Shaping a nanobody against a DUF448 domain-containing protein

A leucine on a helix sits at the heart of this binding site, a greasy patch flanked by aspartates and arginines, with a short strand nearby. It belongs to the target, a DUF448 domain-containing protein from Arsenicicoccus cauae. Every structure and binding outcome described here comes from computation, not from experiment.

The target sequence is: MGQSGPATTASSSAPGPSRTCVGCRGVGDRAALLRVVAEPDERGSLHVVPDPRRRRAGRGAWLHPDPACLDLAVRRKAFGRALRAEVTTDVAALRAWVESEHDRS

The starting nanobody is: QVQLVESGGGLVQAGGSLRLSCAASGSFPRPVYMGWYRQAPGKQRELVAVISGDGIIAYADSVEGRSTISSDNAKNTVYLQLSSLKPEDTAVYYCNARIYDPSNPGTTYSYWGQGTQVTVSS

Computed backbone of the complex, before any changes:
């Protein structure tokens, strides 16, 4: 049996709802995952945007906020499937958010 | 307890090649992914390459076509082959893994190595 328990943050003592990360396909506490949604730009093209406050309308998908999970999700084309939307491959806004959050950790 | 140990860094001339290795020590469940980041002086740490447990691979644009990530069949070691190296590739390269907590399947942990220096001279 593999044992984990590094100095890094473990989950809370009380279980919360779980979600599957669309990048790595690992299950994580919803509290630790970033919600993302599809939103149109000025020209009507749908982009995947971060929803860290979980207030944006529509179907959401969940992502560990790290660049590895983002790039795996892009490679799997997972956002379109999870959001049931034809989204562009341009994830620049999401990447900027994820990289900013990852750098602080 | 998990430790990630990088090796294979060093000084290499531009146009050269280098193979980085990352060995995971200790007993742990199969990783969700393993990969490599790098950090040049004064810059943010950036993803270089990642391989998921089910074999999906992603590369940063800056190294695509010049790098290959692979894993040992036992899944305890990941390799990064870098070729056509440029001075801009000079950085500390960090191994990274995301691993399931077997006691709490809703949890994964991110583990980091201490890094290995790659220096590319012209």
């Amino acid at each position: 049996m593999g044992q984990s328990g590094p100095a890094t943050t473990a989950s809370s003592s009380a279980p919360g709802p779980s979600r599957t990360c669309v990048g790595c396909r690992g299950v994580g506490d919803r509290a630790a995952l970033l919600r993302v949604v599809a939103e149109p730009d000025e020209r009507g093209s749908l982009h995947v945007v971060p929803d860290p406050r979980r207030r944006r309308a529509g179907r959401g998908a969940w992502l560990h906020p790290d660049p590895a999970c983002l790039d795996l999700a892009v490679r799997r084309k997972a956002f379109g499937r999870a959001l049931r939307a034809e989204v562009t491959t341009d994830v620049a806004a999401l990447r900027a958010w994820v990289e900013s959050e990852h750098d602080r950790s | 307890q998990v430790q990630l140990v990088e090796s294979g860094g060093g000084l290499v001339q531009a146009g050269g090649s280098l193979r980085l290795s990352c060995a995971a020590s200790g007993s742990f469940p199969r990783p969700v992914y393993m990969g490599w980041y790098r950090q040049a002086p004064g810059k943010q740490r950036e993803l270089v390459a990642v391989i998921s447990g089910d074999g999906i691979i992603a590369y940063a644009d800056s190294v695509e076509g010049r790098s290959t990530i692979s894993s040992d069949n036992a899944k305890n070691t990941v390799y990064l082959q870098l070729s056509s190296l440029k001075p801009e590739d000079t950085a500390v390269y960090y191994c990274n893994a995301r691993i399931y907590d077997p006691s709490n399947p809703g949890t994964t942990y991110s583990y980091w190595g201490q890094g290995t220096q790659v220096t590319v001279s012209s």

Residues are numbered sequentially along each chain, not by an antibody scheme. The binder's Tyr33, Val50, Ser52 and Ile56 surround that leucine, the target's Leu72. Binder Asp54 pairs with target Arg76, and binder Arg98 with target Asp66. Each candidate makes swaps in the current lead, initially this nanobody, and they are carried forward only if it becomes the new lead.

After swapping aspartate 54 to leucine and tyrosine 109 to glutamine, predicted affinity is sharply reduced, and no reliable complex emerges. Leucine cannot form the salt bridge that Asp54 in CDR2 makes with the target's Arg76. Tyr109 in CDR3 has no lasting contact to lose, so the missing charge is the likelier cause, though the swaps are not tested apart.

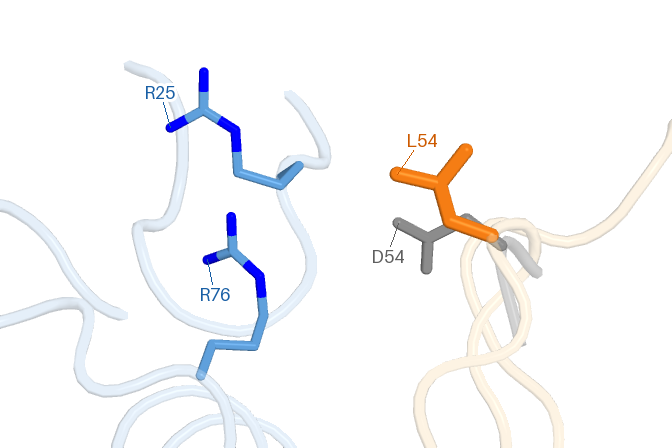
Aspartate 54 to leucine is shown near Arg25 and Arg76, with the old side chain gray, the new one orange and target residues blue. These views use one predicted model apiece and draw its polar contacts as dashes; the description keeps to bonds found in a majority of the models.

The computed effect of serine 103 to lysine with tyrosine 111 to leucine is essentially nil. Neither CDR3 position holds on to the target before or after. The binder's Ser52 loses its hydrogen bond to target Arg76 at no apparent cost, and the lead stays.

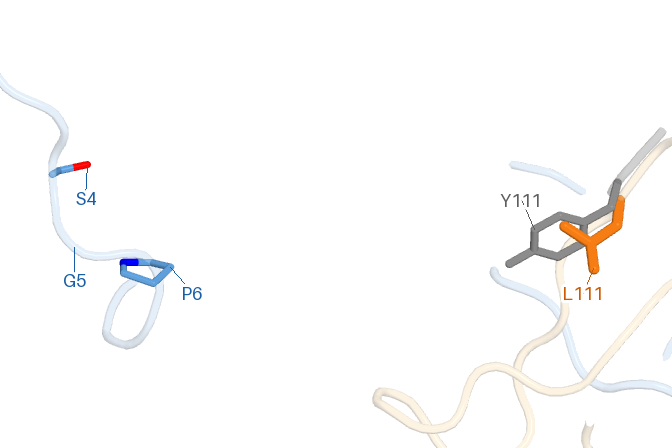
Tyrosine 111 to leucine is shown with the target's Ser4, Gly5 and Pro6.

Next comes serine 52 to glutamate, and predicted binding worsens greatly, leaving the pose uncertain. Ser52 in CDR2 rests against the target's Leu72 and hydrogen bonds to its Arg76. An acid might seem a good partner for arginine, but glutamate probably brings too much bulk, and a charge, against the leucine.

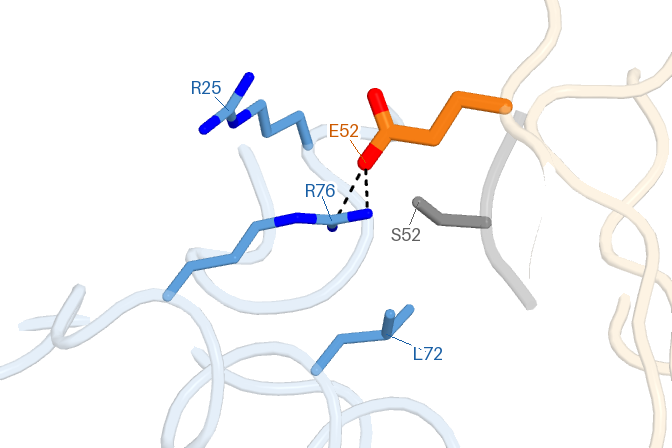
Serine 52 to glutamate is shown with the target's Arg25, Leu72 and Arg76.

Following proline 29 to glycine and tyrosine 109 to valine, the target is expected to be bound better than by the current lead, and this candidate takes over. Neither position, in CDR1 and CDR3 respectively, has a steady partner before or after. The contacts do not explain the gain, although glycine may let CDR1 settle differently.

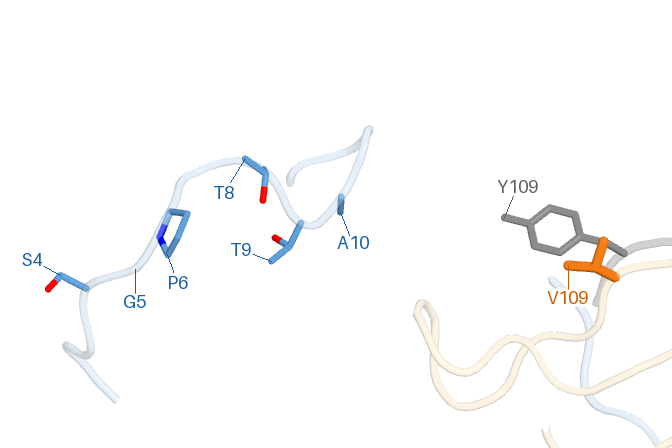
Tyrosine 109 to valine is shown with the target's Ser4, Gly5, Pro6, Thr8, Thr9 and Ala10.

With isoleucine 56 to lysine and threonine 108 to valine, the modelled nanobody appears a far weaker binder and finds no dependable pose. In the lead, Ile56 of CDR2 lies against the target's Leu72, Arg75 and Arg76, where a lysine would plausibly be repelled. Thr108 of CDR3 only grazes target Val27 and His64, but losing its hydroxyl may also matter.

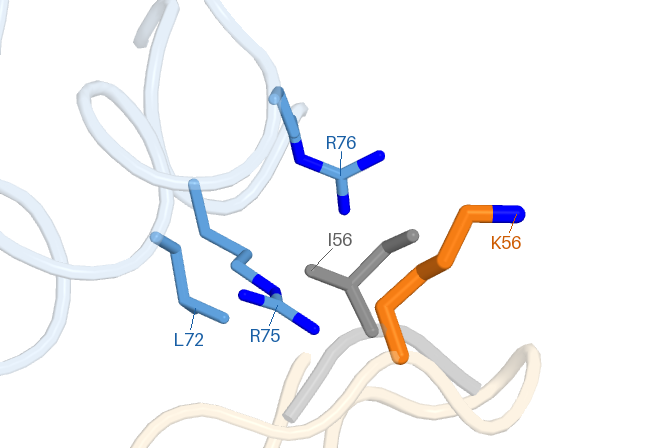
Isoleucine 56 to lysine is laid onto the earlier design's pose beside the target's Leu72, Arg75 and Arg76.

After proline 31 to methionine, predicted affinity improves, giving a new lead. This CDR1 position makes no persistent contact as either residue, so the effect is presumably indirect. Binder Thr108 now hydrogen bonds to the backbone of target Val27 through both its side chain and its own backbone, and binder Arg98 gains a hydrogen bond to target His64. These gains seem to outweigh the loss of Tyr33's bond to target Asp66 and Ile56's packing on target Arg75.

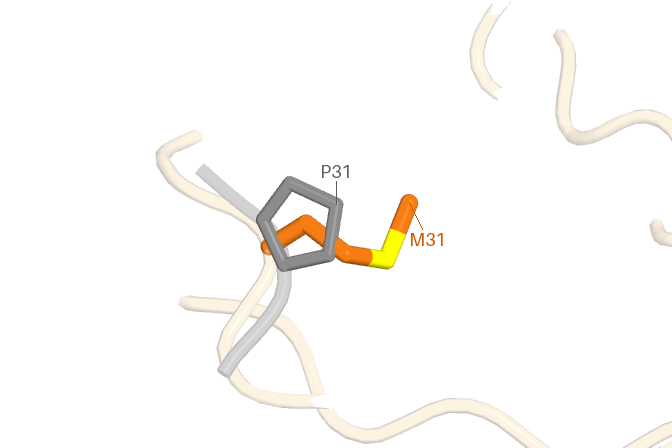
Proline 31 to methionine is shown, with no target residue near enough to draw.

For isoleucine 57 to alanine with tyrosine 100 to tryptophan, the computed effect is strongly unfavorable. The backbone of Ile57 in CDR2 hydrogen bonds to target Arg75, which alanine merely brushes. Tyr100 in CDR3 packs against target Val27 and bonds to its backbone, whereas tryptophan rests on target Gly26 without that bond. The hydrogen bonds from binder Arg98 to target His64 and from Thr108 to target Val27 also vanish, suggesting that CDR3 has shifted.

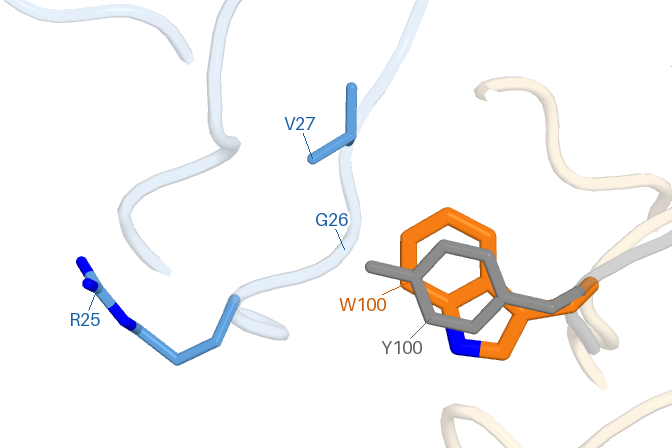
Tyrosine 100 to tryptophan is shown with the target's Arg25, Gly26 and Val27.

When the swaps are tyrosine 33 to methionine and isoleucine 56 to tyrosine, predicted binding worsens greatly. Tyr33 in CDR1 covers the target's Cys24, Ala68, Cys69 and Leu72, and the slimmer methionine misses Cys24. Tyr56 adds packing and a hydrogen bond at target Arg75, while the framework's Gln44 loses its bond to target Asp103. Either swap could be responsible, but new contacts evidently do not guarantee a better prediction.

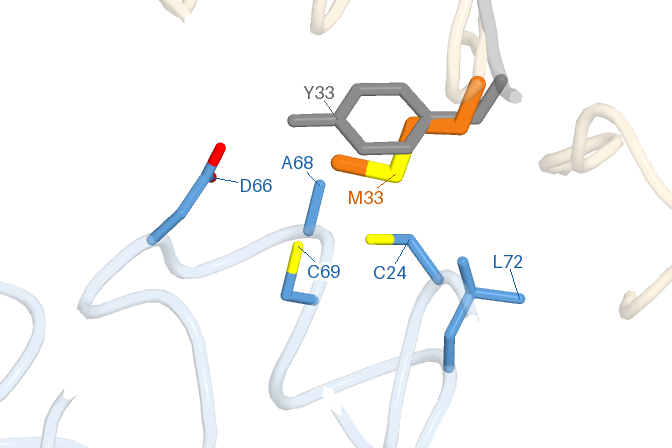
Tyrosine 33 to methionine is shown with the target's Cys24, Asp66, Ala68, Cys69 and Leu72.

Following threonine 108 to serine, the target is expected to be bound less well than by the current lead. Thr108 packs on target Gly26 and bonds to the backbone of target Val27, while serine only skims Val27 and His64. Since serine keeps the hydroxyl, threonine's methyl group probably helps seat the residue against the strand.

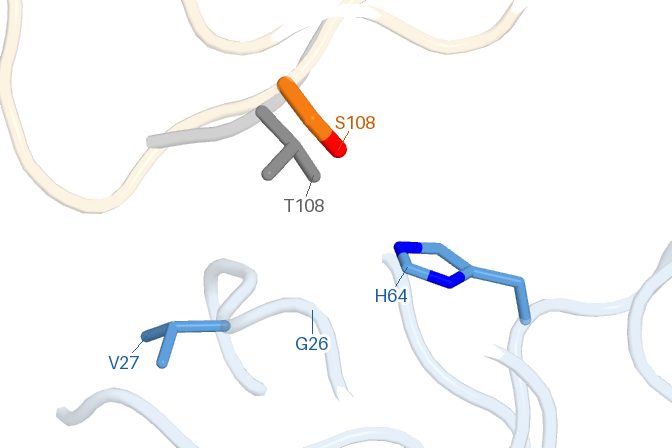
Threonine 108 to serine is shown with the target's Gly26, Val27 and His64.

The variant with aspartate 54 to threonine and isoleucine 56 to aspartate is modelled as a much weaker binder. In effect, the acid moves along CDR2. Asp56 forms salt bridges with the target's Arg25 and Arg76 but no longer covers its Leu72, and Thr54 hardly reaches Arg25. Binder Arg98 and Thr108 lose hydrogen bonds too. Charge pairing here seems a poor substitute for the original arrangement of acid and hydrophobic cover.

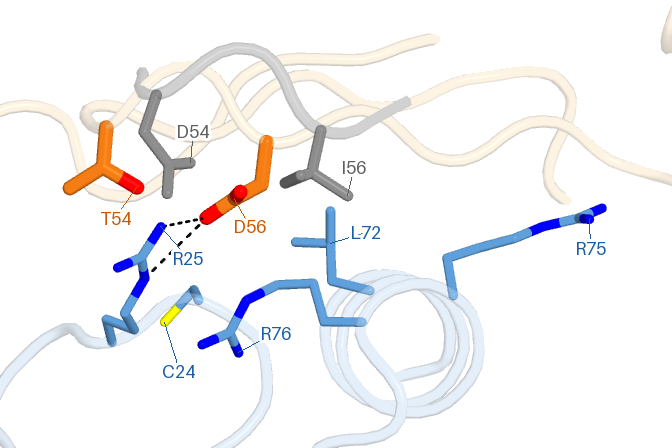
Isoleucine 56 to aspartate and aspartate 54 to threonine are shown with the target's Cys24, Arg25, Leu72, Arg75 and Arg76.

After isoleucine 57 to tryptophan, arginine 98 to histidine and glycine 106 to aspartate, predicted affinity falls steeply, and the complex cannot be placed with confidence. Arg98 in CDR3 engages the target's His64 and Asp66, and histidine is shorter and mostly uncharged. That is a plausible cause, but tryptophan could disturb the backbone bond from position 57 to target Arg75, and aspartate adds charge where Gly106 grazes target Val27.

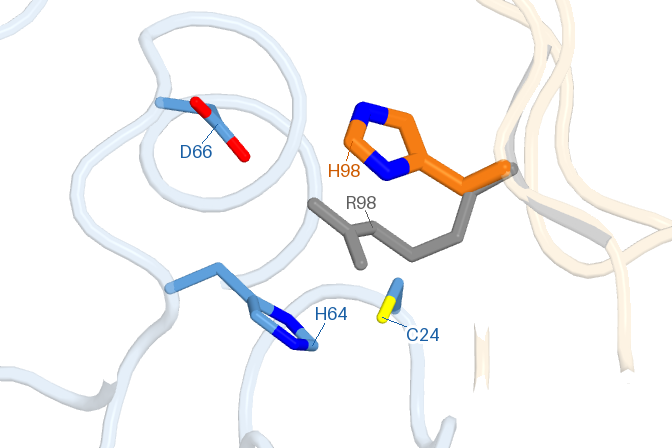
Arginine 98 to histidine is laid onto the earlier design's pose beside the target's Cys24, His64 and Asp66.

The computed effect of tyrosine 33 to leucine with tyrosine 100 to valine is unfavorable. Leu33 keeps the target's Cys24 and Leu72 but gives up Ala68 and Cys69, and Val100 loses hold of target Val27 entirely. Both smaller side chains appear to fall short of surfaces that the rings reach.

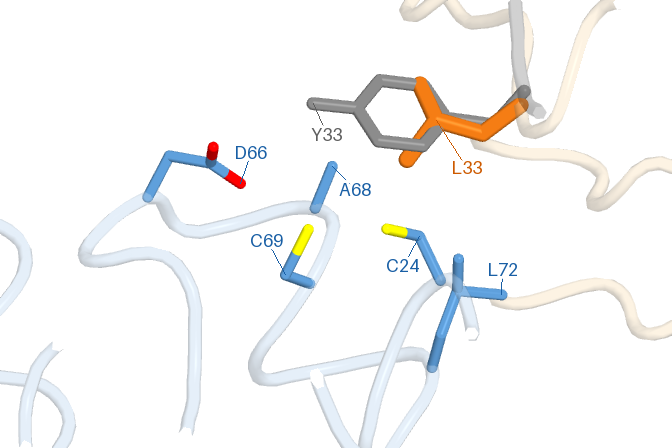
Tyrosine 33 to leucine is shown with the target's Cys24, Asp66, Ala68, Cys69 and Leu72.

Now glycine 29 to serine, valine 32 to isoleucine and tyrosine 100 to serine come together, and predicted binding worsens. Position 29 remains without a partner. Val32 in CDR1 touches the target's Cys24 and Gly26, but isoleucine retains only Cys24. Ser100 makes no steady contact with target Val27, and binder Thr108 loses its side-chain bond to that residue.

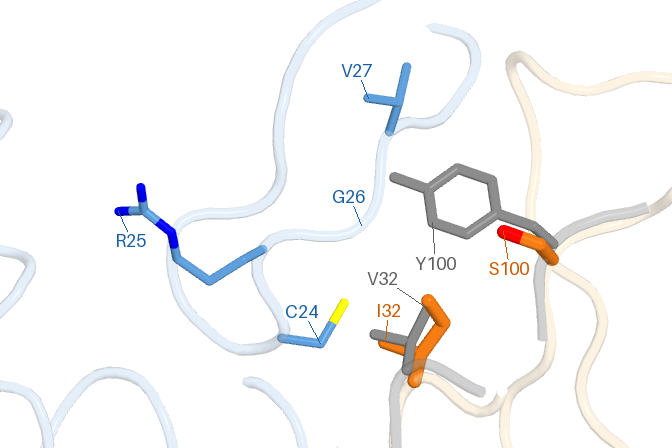
Valine 32 to isoleucine and tyrosine 100 to serine are shown with the target's Cys24, Arg25, Gly26 and Val27.

Following just glycine 29 to serine and valine 32 to isoleucine, the target is again expected to be bound worse than by the current lead. Ile32 keeps the target's Cys24 and Gly26, and Ser29 still has no partner, yet binder Thr108 trades its bonds to target Val27 for one to His64. The CDR1 pair thus suffices for a setback, perhaps by nudging CDR3, and the previous loss cannot simply be blamed on Ser100.

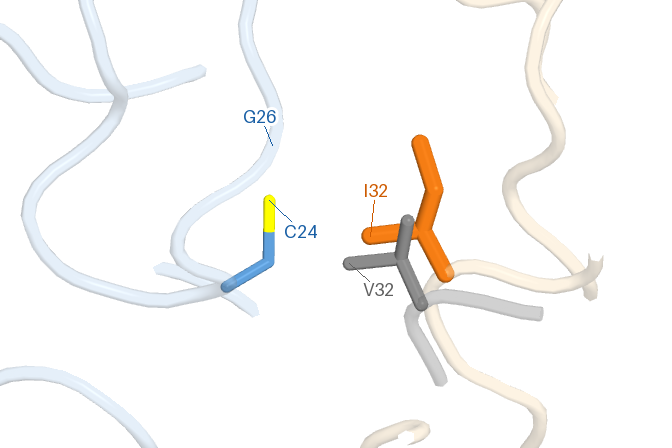
Valine 32 to isoleucine is shown with the target's Cys24 and Gly26.

The tyrosine 33 to phenylalanine variant, modelled with the target, seems to bind about as well as the current lead, which stays. Phenylalanine covers the same target residues: Cys24, Ala68, Cys69 and Leu72. The ring apparently does the work, and the hydroxyl is dispensable.

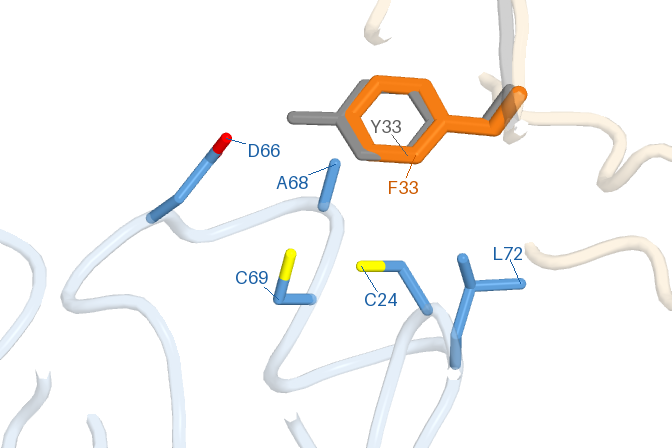
Tyrosine 33 to phenylalanine is shown with the target's Cys24, Asp66, Ala68, Cys69 and Leu72.

After alanine 58 to glycine and tyrosine 100 to arginine, predicted affinity is greatly reduced. Ala58 in CDR2 packs against target Asp71, which glycine, lacking the methyl, scarcely meets. Arg100 keeps neither the packing nor the hydrogen bond at target Val27. A new backbone bond from binder Tyr59 to target Arg75 does not appear to compensate.

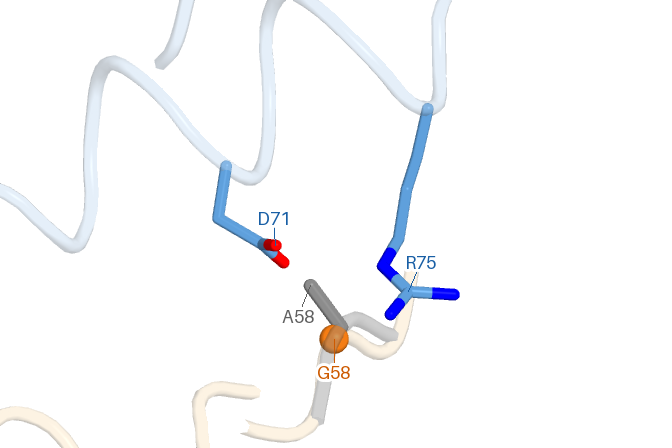
Alanine 58 to glycine is shown with the target's Asp71 and Arg75.

For serine 52 to isoleucine, the computed effect is severely unfavorable, with no trustworthy pose. A hydrophobic side chain might seem suited to the target's Leu72, which Ser52 touches. Yet isoleucine fares as badly as glutamate, so lack of room is the simplest explanation for both.

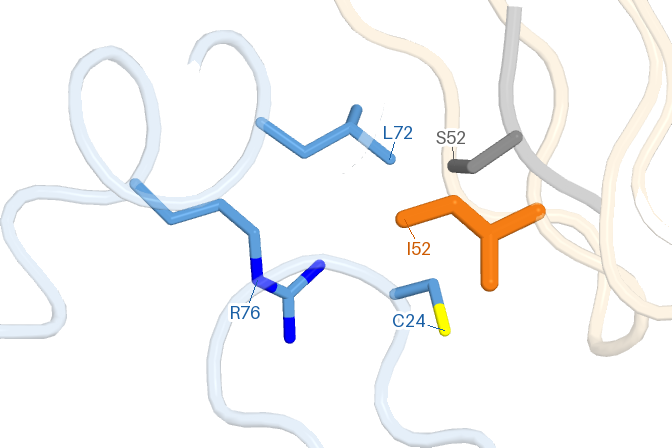
Serine 52 to isoleucine is shown with the target's Cys24, Leu72 and Arg76.

When the swap is arginine 98 to serine, predicted binding deteriorates sharply and the binder's placement becomes uncertain. Serine is presumably too short to replace arginine's packing and hydrogen bond at target His64, and it has no charge to offer target Asp66. Made alone, this swap shows how heavily the modelled complex depends on Arg98.

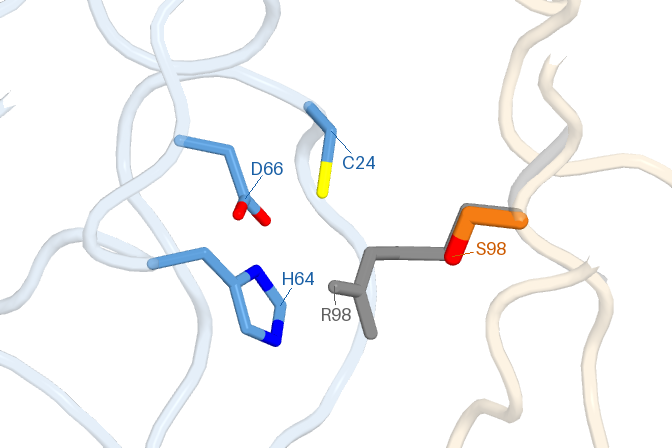
Arginine 98 to serine is laid onto the earlier design's pose beside the target's Cys24, His64 and Asp66.

Following tyrosine 33 to phenylalanine, aspartate 101 to proline and proline 105 to serine, the target is expected to be bound better than by the current lead, and all three are kept. Phe33 preserves the ring's contacts, and neither CDR3 position touches the target steadily before or after. Binder Thr107 gains packing on target Val27 and Gly28, and the framework's Tyr37 bonds to target Asp66 as Arg98 loses its salt bridge there. Since phenylalanine alone is neutral, a reshaped CDR3 is the likelier source of the gain.

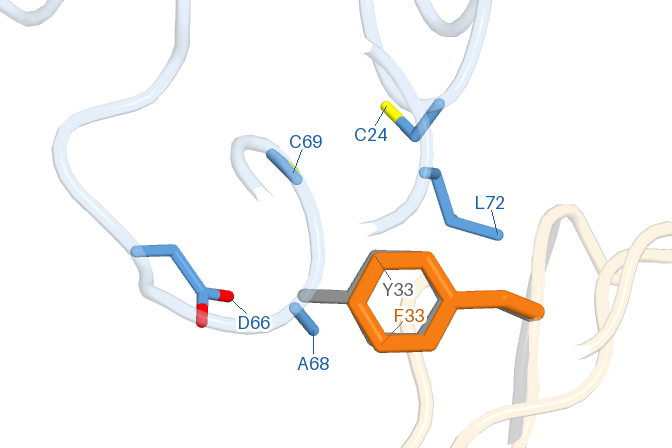
Tyrosine 33 to phenylalanine is shown with the target's Cys24, Asp66, Ala68, Cys69 and Leu72.

This candidate is the best overall, with a confidently modelled interface and far better predicted binding than the start. It carries proline 29 to glycine, proline 31 to methionine, tyrosine 33 to phenylalanine, aspartate 101 to proline, proline 105 to serine and tyrosine 109 to valine.

Its sequence is: QVQLVESGGGLVQAGGSLRLSCAASGSFGRMVFMGWYRQAPGKQRELVAVISGDGIIAYADSVEGRSTISSDNAKNTVYLQLSSLKPEDTAVYYCNARIYPPSNSGTTVSYWGQGTQVTVSS

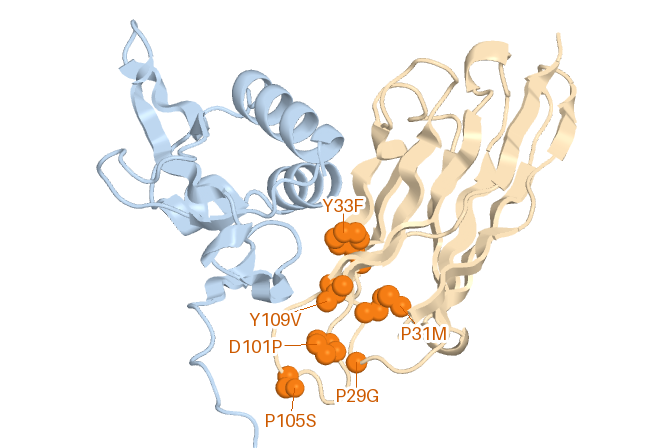
The whole final complex is shown with the target pale blue, the binder pale orange and the side chains that differ from the start as orange spheres.

Around the target's Leu72, the predictions favor an aromatic ring at binder position 33 and a small serine at 52. They favor long, positive Arg98 against the target's His64, and Thr108, methyl included, along its Gly26 and Val27. Evidence from combined swaps also supports keeping Val32 against target Cys24, acidic Asp54 for Arg76, hydrophobic Ile56 over Leu72, Ala58 against Asp71 and Tyr100 at Val27. The binder's Tyr37, Gln44, Leu47, Val50, Thr107 and Trp112 complete the interface, though none is varied.

The predictions argue against enlarging position 52, shortening 98 or trimming 108, and more tentatively against charge at 56 or losing the rings at 33 and 100. What they favor is keeping those contacts while adjusting nearby CDR1 and CDR3 positions that do not themselves grip the target, apparently so that CDR3 lies more closely along the target's strand.